# A nanobody against a Pedobacter helix-turn-helix domain

Our target is a helix-turn-helix domain protein from Pedobacter: MDFMKLTLGEKFRMLREQAGTSVEETAALLKTAAGTYNKIETDFIYPTESMLNKVARLYGISYDELLNVGEG

Our starting binder is a nanobody of 124 residues: QVQLQESGGGLVQTGGSLRLSCKASGRTSDIRAQAWSRQAPGKQREFVASINVRDGITYYSGSVKGRFTVSRDNAKETVYLQMNDLKPEDSAVYYCAAMVSLSRGGRSVLLVYWGRGTQVTVSS

The predicted pose of the binder on its target:
């Protein structure tokens, strides 16, 4: 299995852990429920395009940079 | 890499104001976001505020919203935290952070650099 291929939820978790923020803090900044955000990080639900754009903006990266986190 | 130097901390009375500065140096062109976090003794580090470098959009924790303002001078590579209406619970070491995105062969690697922190003490 290619370790460089991450799910979108895994990419969100990696970014949050690098930033040193909690699930609760991150969800508040994204204006979403903490339970919903946690389900996205754990691959229970798929993030919407709107959520992907909000996460990219939060970390100051482009949509393409977000999709390429951990890829290569 | 990126080095961060905080300044502006100190002792202030309840209701007072302070302005923290954080100057970035090194490979600053890859900085995507800058942030402030804080940690009081015996407590977990908590997010305070951040700014998206490209579009200038700001984010605040609920505990500081309306009292603190984050801003950035792009020419000086410096982020500021204006802290108004300070309270004893704002006492902490304040850390500056910079989020850096590196691209190599189509991969994105996100790194966060932290400053050494500056002490803010708010007296009753």
């Amino acid at each position: 299995m290619d370790f460089m291929k991450l799910t979108l939820g895994e990419k969100f978790r990696m970014l949050r852990e690098q930033a040193g923020t909690s699930v609760e803090e991150t969800a508040a900044l994204l204006k979403t429920a903490a339970g919903t955000y946690n389900k996205i990080e754990t691959d229970f639900i798929y993030p919407t395009e709107s959520m992907l754009n909000k996460v990219a903006r939060l970390y100051g990266i482009s949509y393409d940079e977000l999709l390429n986190v951990g890829e290569g | 890499q990126v080095q961060l130097q905080e300044s502006g901390g100190g002792l202030v009375q309840t209701g007072g104001s302070l302005r923290l500065s954080c100057k970035a140096s090194g490979r600053t062109s890859d900085i995507r976001a800058q942030a402030w976090s804080r940690q009081a003794p015996g407590k977990q580090r908590e997010f305070v505020a951040s700014i998206n470098v490209r579009d200038g959009i700001t984010y605040y924790s609920g505990s500081v919203k309306g009292r603190f303002t984050v801003s950035r001078d792009n020419a000086k590579e410096t982020v500021y935290l204006q802290m108004n209406d300070l309270k004893p619970e704002d006492s902490a070491v304040y850390y500056c952070a910079a989020m850096v995105s590196l691209s190599r062969g189509g991969r994105s690697v996100l790194l966060v650099y932290w400053g050494r922190g500056t002490q803010v003490t708010v007296s009753s």

Numbering is sequential along each chain, with no antibody scheme applied. Every effect we discuss rests on a predicted interface, so structures and outcomes alike are computed rather than measured.

Let's look at the site. The target presents a helical patch around L15, Q18 and A19, another around R57, L58 and Y59, and a loop through G60 and I61 that leads to E65, N68 and the tail. The binder's CDR1 reaches G60, I61 and E65, while CDR2 lies against R57, L58 and L29. CDR3 spans the surface from Q18 to the tail, and framework residue F47 rests on the target's T21 and L29.

All edits are in the binder. Each mutant is built on, and compared with, the best design so far, which we'll call the reference.

## CDR1 and the base of CDR3

Predicted binding to the target after R32E: sharply reduced. In the reference, this CDR1 arginine lies against the target's G60 and I61 and forms a salt bridge with E65. Glutamate would put a negative charge opposite a negative charge, which may be why the mutant finds no reliable pose. We keep the starting design.

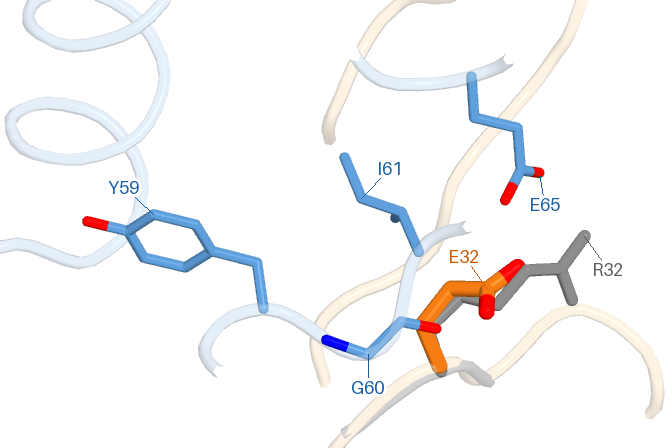
R32E laid onto the reference pose near target Y59, G60, I61 and E65, with the old side chain gray, the new one orange and target residues blue. The close-ups each come from a single predicted structure, whose polar contacts are dashed; the description keeps to bonds found in a majority of the models.

On this prediction, M99H would make binding stronger. At the base of CDR3, histidine packs against the target's A19 and Y59, just as methionine does. The differences lie elsewhere: binder R54 gains a salt bridge to target E65 and binder L110 settles on target I61, although binder E46 approaches the like-charged target E25. Perhaps the ring seats the loop a little differently. This mutant becomes the reference.

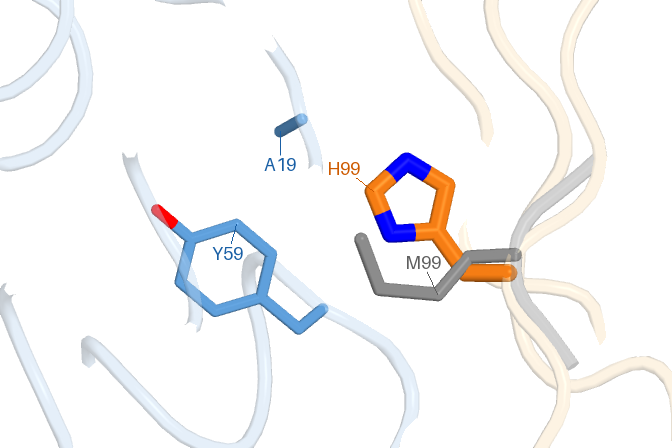
M99H beside target A19 and Y59.

## CDR2 and the far side of CDR3

D55H+V112I: a much worse binder, by prediction. In the reference, D55 of CDR2 only grazes the target's R57, and V112 of CDR3 rests on Q18. The mutant removes a negative charge near an arginine and enlarges a packed side chain. It has no dependable pose, and we can't tell which edit is responsible, so neither is kept.

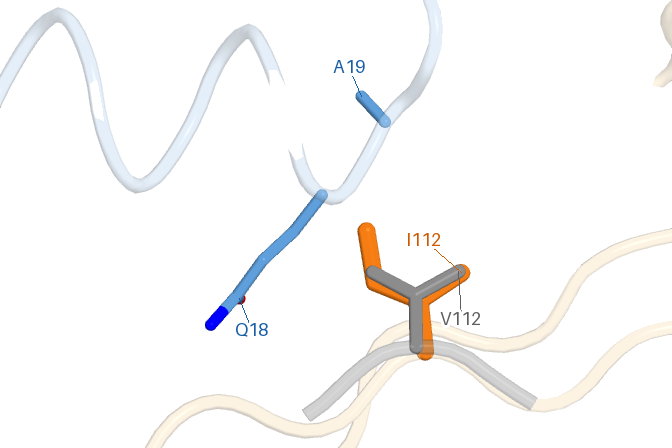
V112I beside target Q18 and A19.

Consider S108L, which is predicted to worsen binding greatly. This CDR3 serine hydrogen-bonds to the backbone of target E65, packs against E65, N68 and V69, and pairs its own backbone with N68 and G70. Leucine has no hydroxyl and needs more room. In this background the loop may be unable to adjust, and no convincing complex emerges. S108 stays.

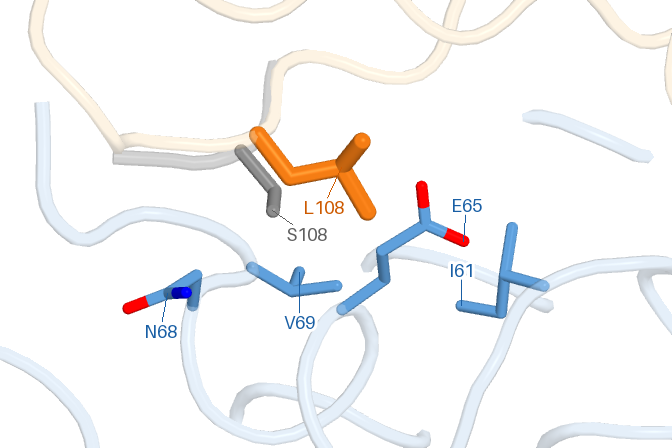
S108L among target I61, E65, N68 and V69.

Expected binding after R54N+V109N+V112H: far weaker. In CDR2, N54 gives up the salt bridge to target E65 and merely brushes G60. In CDR3, N109 hardly reaches G72, where valine has no steady contact either. H112 does add a hydrogen bond to the target's Q18 backbone and packing on A19, but binder R32 slips off target I61, and binder S108 loses its hold on N68's backbone and on V69. The losses seem to outweigh the gains, and we set the mutant aside.

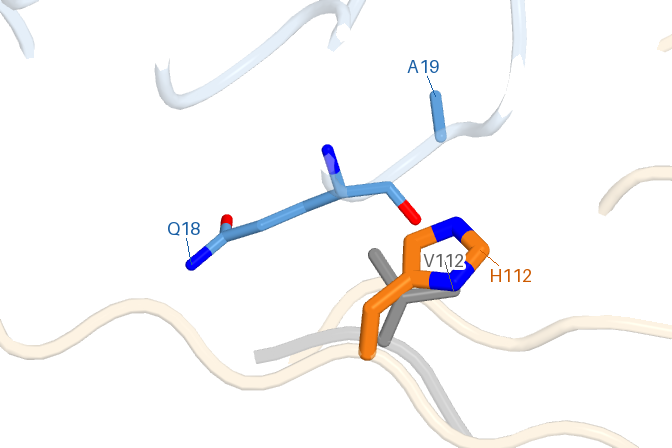
V112H beside target Q18 and A19.

## CDR1 and the target's L58 to I61

On this prediction, A33T would make binding much weaker. The CDR1 alanine sits just within reach of the target's L58, Y59 and G60, and threonine packs directly on Y59. That sounds helpful, and binder R107 also picks up target G72. But the binder loses R32's packing on I61, H99's packing on Y59 and R54's salt bridge to E65. The branched side chain probably crowds its neighbours, so alanine stays.

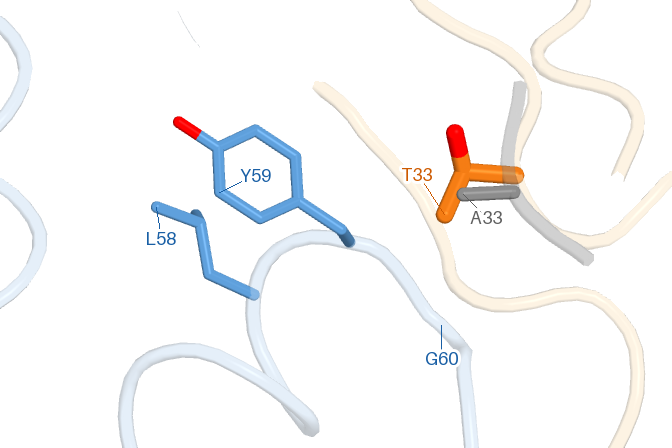
A33T beside target L58, Y59 and G60.

R32I: a far worse binder in the model. Isoleucine offers hydrocarbon for packing against the target's G60 and I61, but it has neither arginine's reach nor a charge to pair with E65. No trustworthy pose appears, which suggests that simply avoiding repulsion isn't enough here. The reference is unchanged.

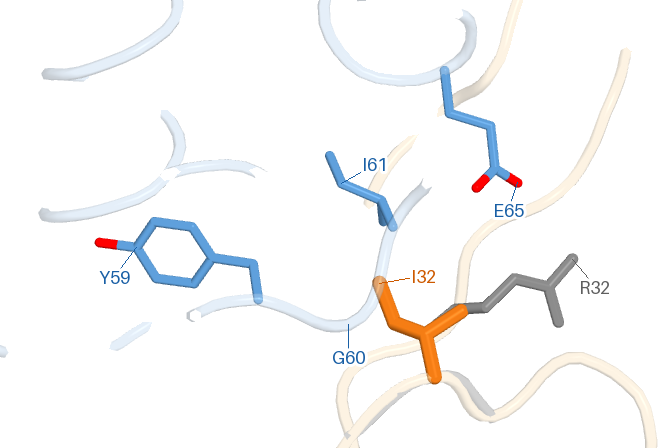
R32I laid onto the reference pose near target Y59, G60, I61 and E65.

Consider R32W+Y59L+L111I, which the model expects to worsen binding severely. Tryptophan cannot make the salt bridge to target E65. The binder's Y59, in CDR2, normally packs on target L29 and L58 and hydrogen-bonds to the L58 backbone, which a leucine side chain cannot do. Binder L111 has only a glancing contact with Q18. With no settled pose we can't divide the blame, and nothing is carried forward.

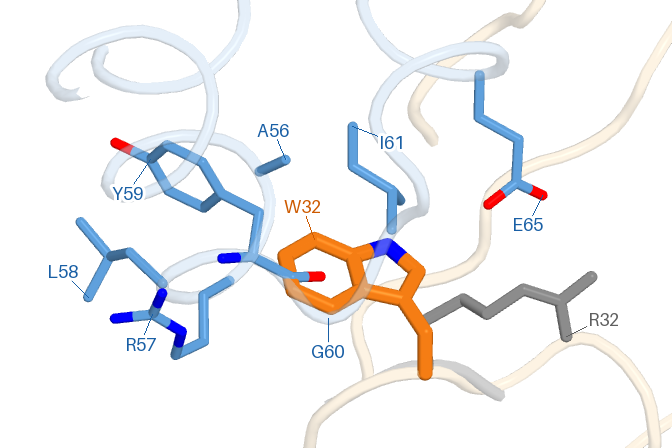
R32W laid onto the reference pose near target residues A56 to I61 and E65.

Computed binding after R32Y+S101K: greatly reduced. Both original residues engage the target's E65, R32 through a salt bridge and S101, in CDR3, through a hydrogen bond. You might imagine lysine at 101 supplying the charge that tyrosine lacks, but the pair yields no reliable complex. We stay with the reference.

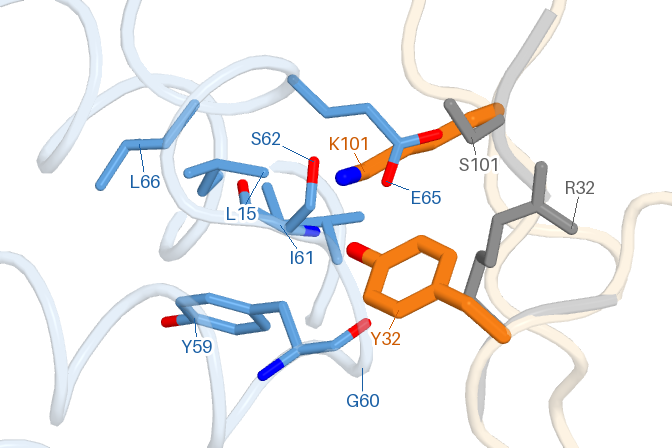
R32Y+S101K laid onto the reference pose near target L15, Y59, G60, I61 and E65.

## CDR3 and the surface around E65

On this prediction, H99I would make binding far weaker. Histidine packs on the target's A19 and Y59, whereas isoleucine only skims Y59. The loop shifts too: binder G106 and R107 gain contacts with target N68 and G72, while binder L110 leaves V69. Since methionine and histidine both reach A19, the shorter, branched shape is a plausible cause. We keep H99.

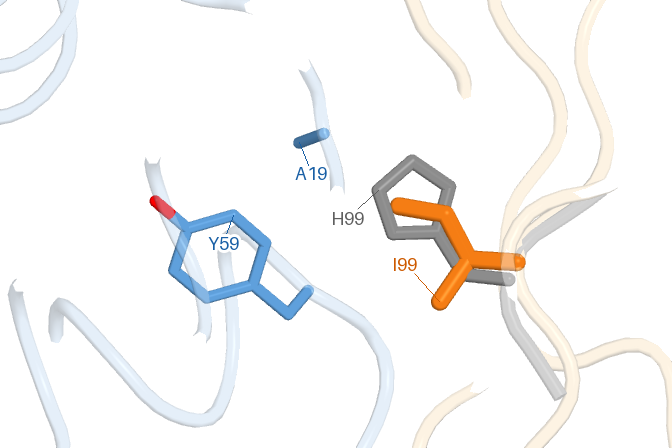
H99I beside target A19 and Y59.

R54G+S101T: a worse binder, as modelled. Glycine loses the salt bridge to target E65, and threonine trades serine's hydrogen bond to E65 for packing on I61. Binder S103 takes up a hydrogen bond to E65 and binder L110 gains Q18, but R32 and L110 both leave target I61, and H99 leaves target Y59. The rearrangement apparently costs more than it returns, and neither edit is retained.

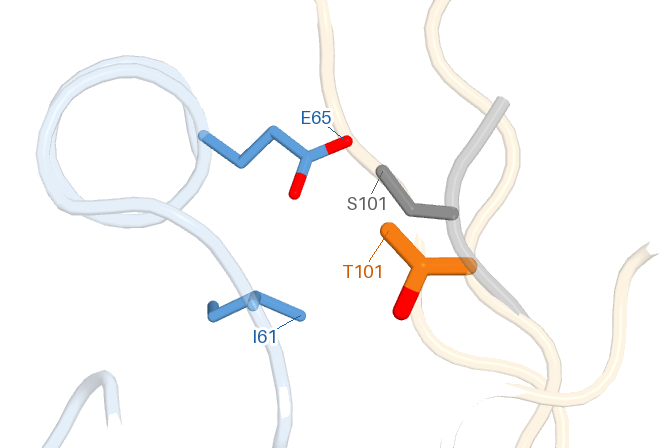
S101T beside target I61 and E65.

Consider Y59F+S108R+L110Q, which tends to worsen predicted binding. Without its hydroxyl, binder F59 loses the hydrogen bond to target L58 and packs on R57 and L58, leaving L29. R108 replaces serine's network with a backbone pairing to target E71. Q110 keeps L15, V69 and the backbone bond to Q18, but loses I61. Binder R54's salt bridge also goes, as does the unfavourable approach of E46 to target E25. No single edit can be blamed, and the reference stands.

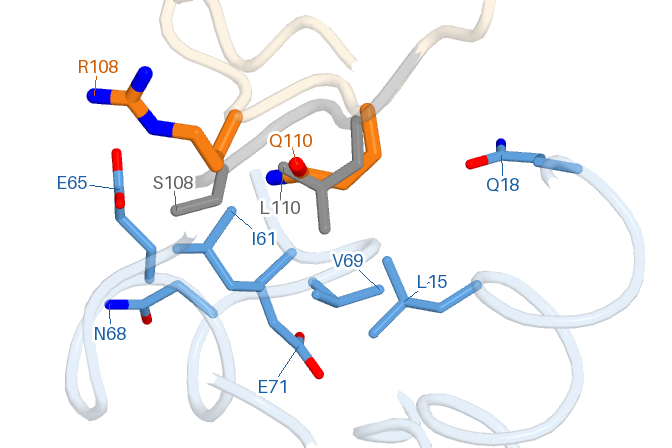
S108R+L110Q near target L15, Q18, I61, E65, N68, V69 and E71.

Modelled binding after R32D: steeply reduced. Aspartate is too short to copy arginine's packing along the target's G60 and I61, and it shares the charge of E65. As with glutamate and isoleucine, no dependable pose forms, consistent with a need for length and positive charge. R32 remains.

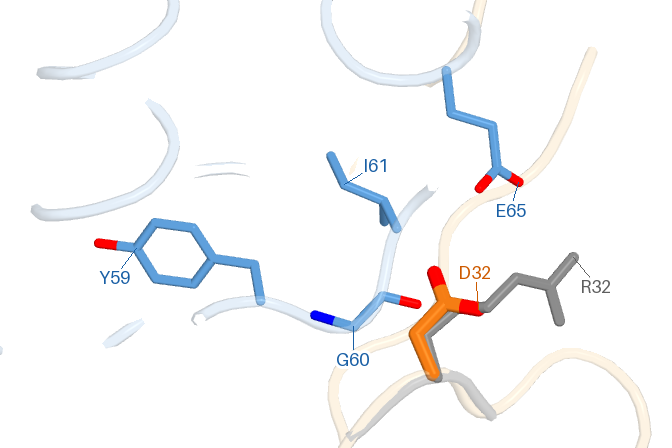
R32D laid onto the reference pose near target Y59, G60, I61 and E65.

On this prediction, S101T+R107Y+S108G would make binding much weaker. T101 loses the hydrogen bond to target E65, and G108 keeps only faint contact with N68 and G70. Y107 packs on E71 and G72, where arginine lies on G70. Binder R32, R54 and H99 also lose contacts with target I61, E65 and A19, respectively. Glycine may loosen the loop, though these edits can't be separated. We keep none.

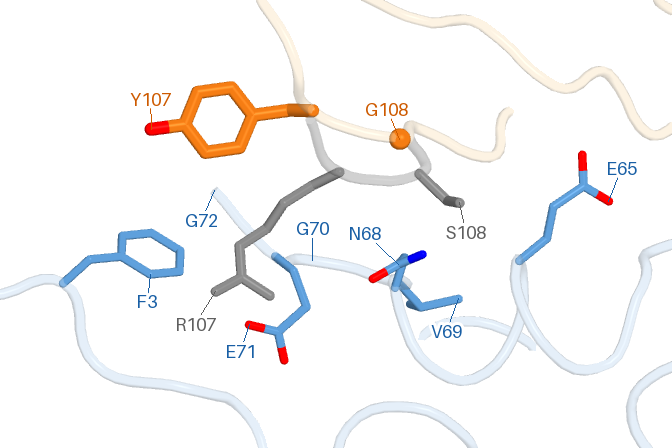
R107Y+S108G near target F3, E65 and the stretch from N68 to G72.

S101L+S108L: a better binder, according to the prediction. L101 exchanges the hydrogen bond for packing on the target's I61 and E65. L108 packs on N68, and its backbone now pairs with G70 and E71. Binder R107 gains a hydrogen bond to the G70 backbone, and binder L110 reaches target Y59. The gain comes despite the loss of R54's salt bridge and H99's packing, and despite binder K65 nearing target K31.

Remember that S108L alone fares very badly on the same reference. Adding S101L reverses that, perhaps by supporting a loop position that accommodates L108. We haven't seen S101L alone, so the pair goes forward together as the new reference.

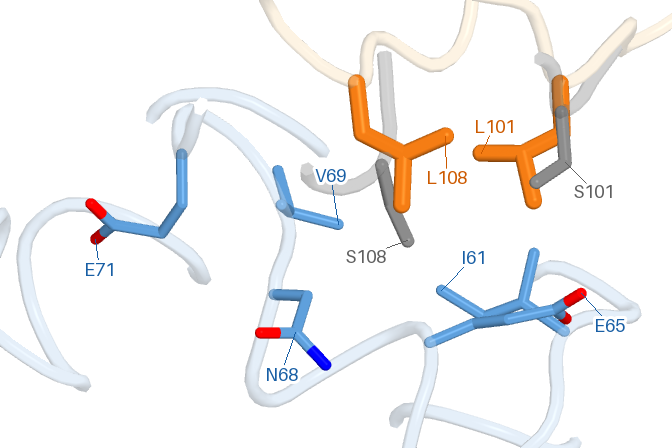
S101L+S108L near target I61, E65, N68, V69 and E71.

## Around the target's R57, L15 and tail

Consider I57F+S103Y+L111I, which is expected to improve binding. In CDR2, phenylalanine packs on the target's R57, as isoleucine does, and an aromatic ring can suit arginine's flat, charged end. Y103 just reaches target E71, where serine has no steady contact. I111 grazes Q18 as before, while binder L110 loses target Y59. These contacts don't clearly explain the gain or single out an edit. All three enter the reference.

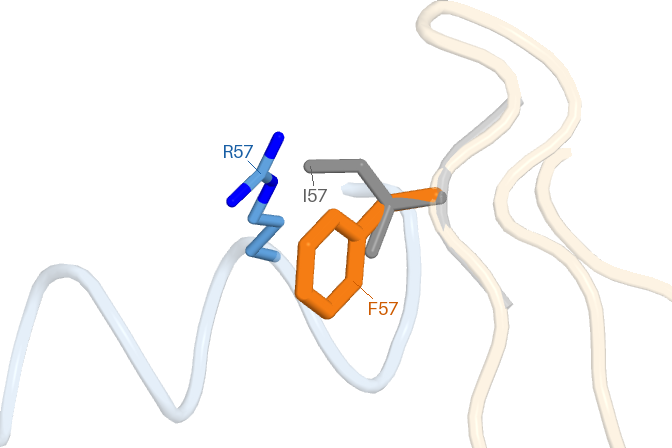
I57F beside target R57.

Predicted binding after F57Q+L110Q: about unchanged. Each glutamine keeps the earlier packing and adds a hydrogen bond, Q57 to target R57 and Q110 to the backbone of target L15. Binder R32 and H99 regain target I61 and A19. The new bonds may only repay the cost of stripping water from polar groups. With no clear gain, the reference holds.

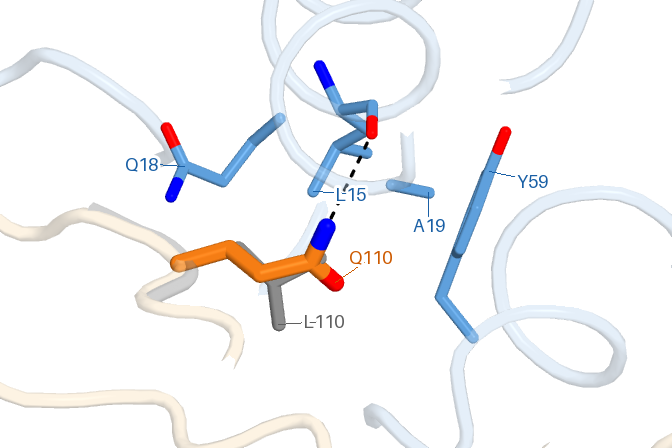
L110Q near target L15, Q18, A19 and Y59.

On this prediction, R32W+L101P would make binding far weaker. Tryptophan removes the salt bridge to target E65 from a residue that also packs on G60. Proline replaces the leucine lying on I61 and E65, and constrains the CDR3 backbone. Either could account for the absence of a credible pose, and neither is kept.

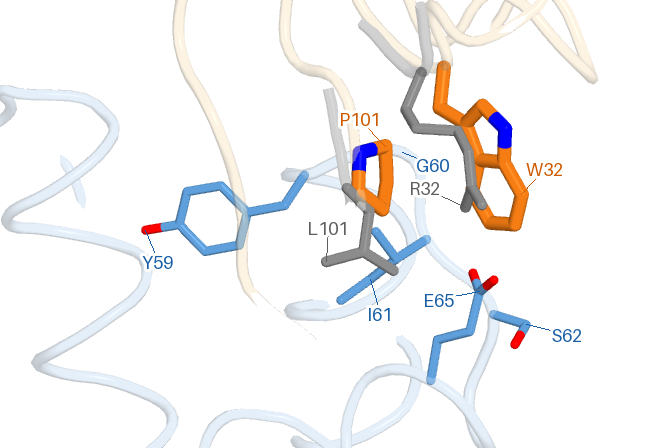
R32W+L101P laid onto the reference pose near target Y59 to S62 and E65.

L108M: essentially no change in computed binding. Methionine preserves the packing on target N68 and the backbone pairing with G70 and E71, and adds packing on E65. In this loop arrangement, either hydrophobic side chain seems to serve. We keep leucine.

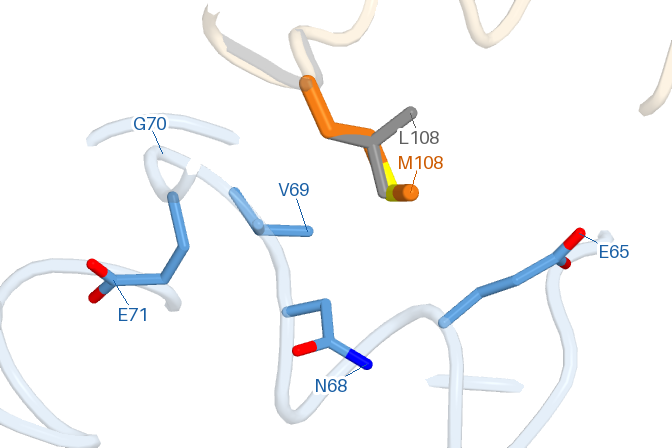
L108M near target E65 and the stretch from N68 to E71.

## What this target wants

The best design carries I57F+M99H+S101L+S103Y+S108L+L111I. It has a confidently modelled interface and is predicted to bind far better than the start.

Here is its sequence: QVQLQESGGGLVQTGGSLRLSCKASGRTSDIRAQAWSRQAPGKQREFVASINVRDGFTYYSGSVKGRFTVSRDNAKETVYLQMNDLKPEDSAVYYCAAHVLLYRGGRLVLIVYWGRGTQVTVSS

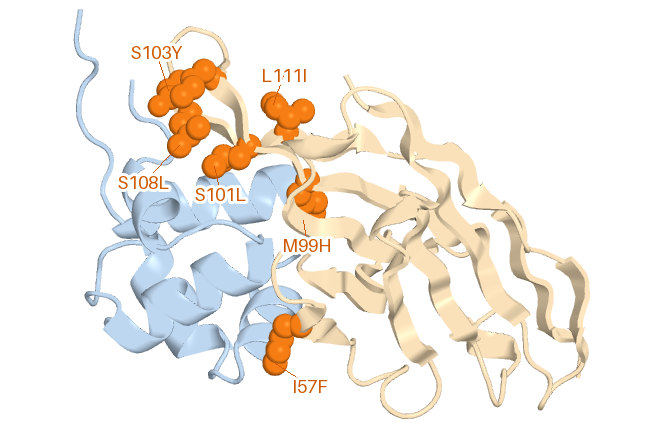
The final complex, with the target pale blue, the binder pale orange and side chains that differ from the start as orange spheres.

Above all, the predictions favor arginine at binder position 32, lying on the target's G60 and pairing with E65. Every mutant that replaces it loses a reliable pose. Next door they prefer the small A33 to threonine, and at 99 they prefer histidine to methionine or isoleucine.

Around the target's R57 and L58, the favored design keeps N52 for a backbone hydrogen bond, D55 for a salt bridge, and the binder's Y59 for both packing and hydrogen bonding, with F47 on target T21 and L29. None of these is tested alone. Binder position 57 packs on target R57, and phenylalanine or glutamine both appear workable in the combinations tried.

In CDR3, the predictions favor L101 against target I61 and E65, together with leucine or methionine at 108, whose backbone pairs with the target's tail. R107 holds the target's G70, while L110 and V112 cover L15 and Q18. The things to avoid are acidic or uncharged replacements for R32, the branched residues tried at 33 and 99, and leucine at 108 while 101 is still serine. Added contacts alone are a poor guide, because what an edit does to its neighbours often seems to matter as much.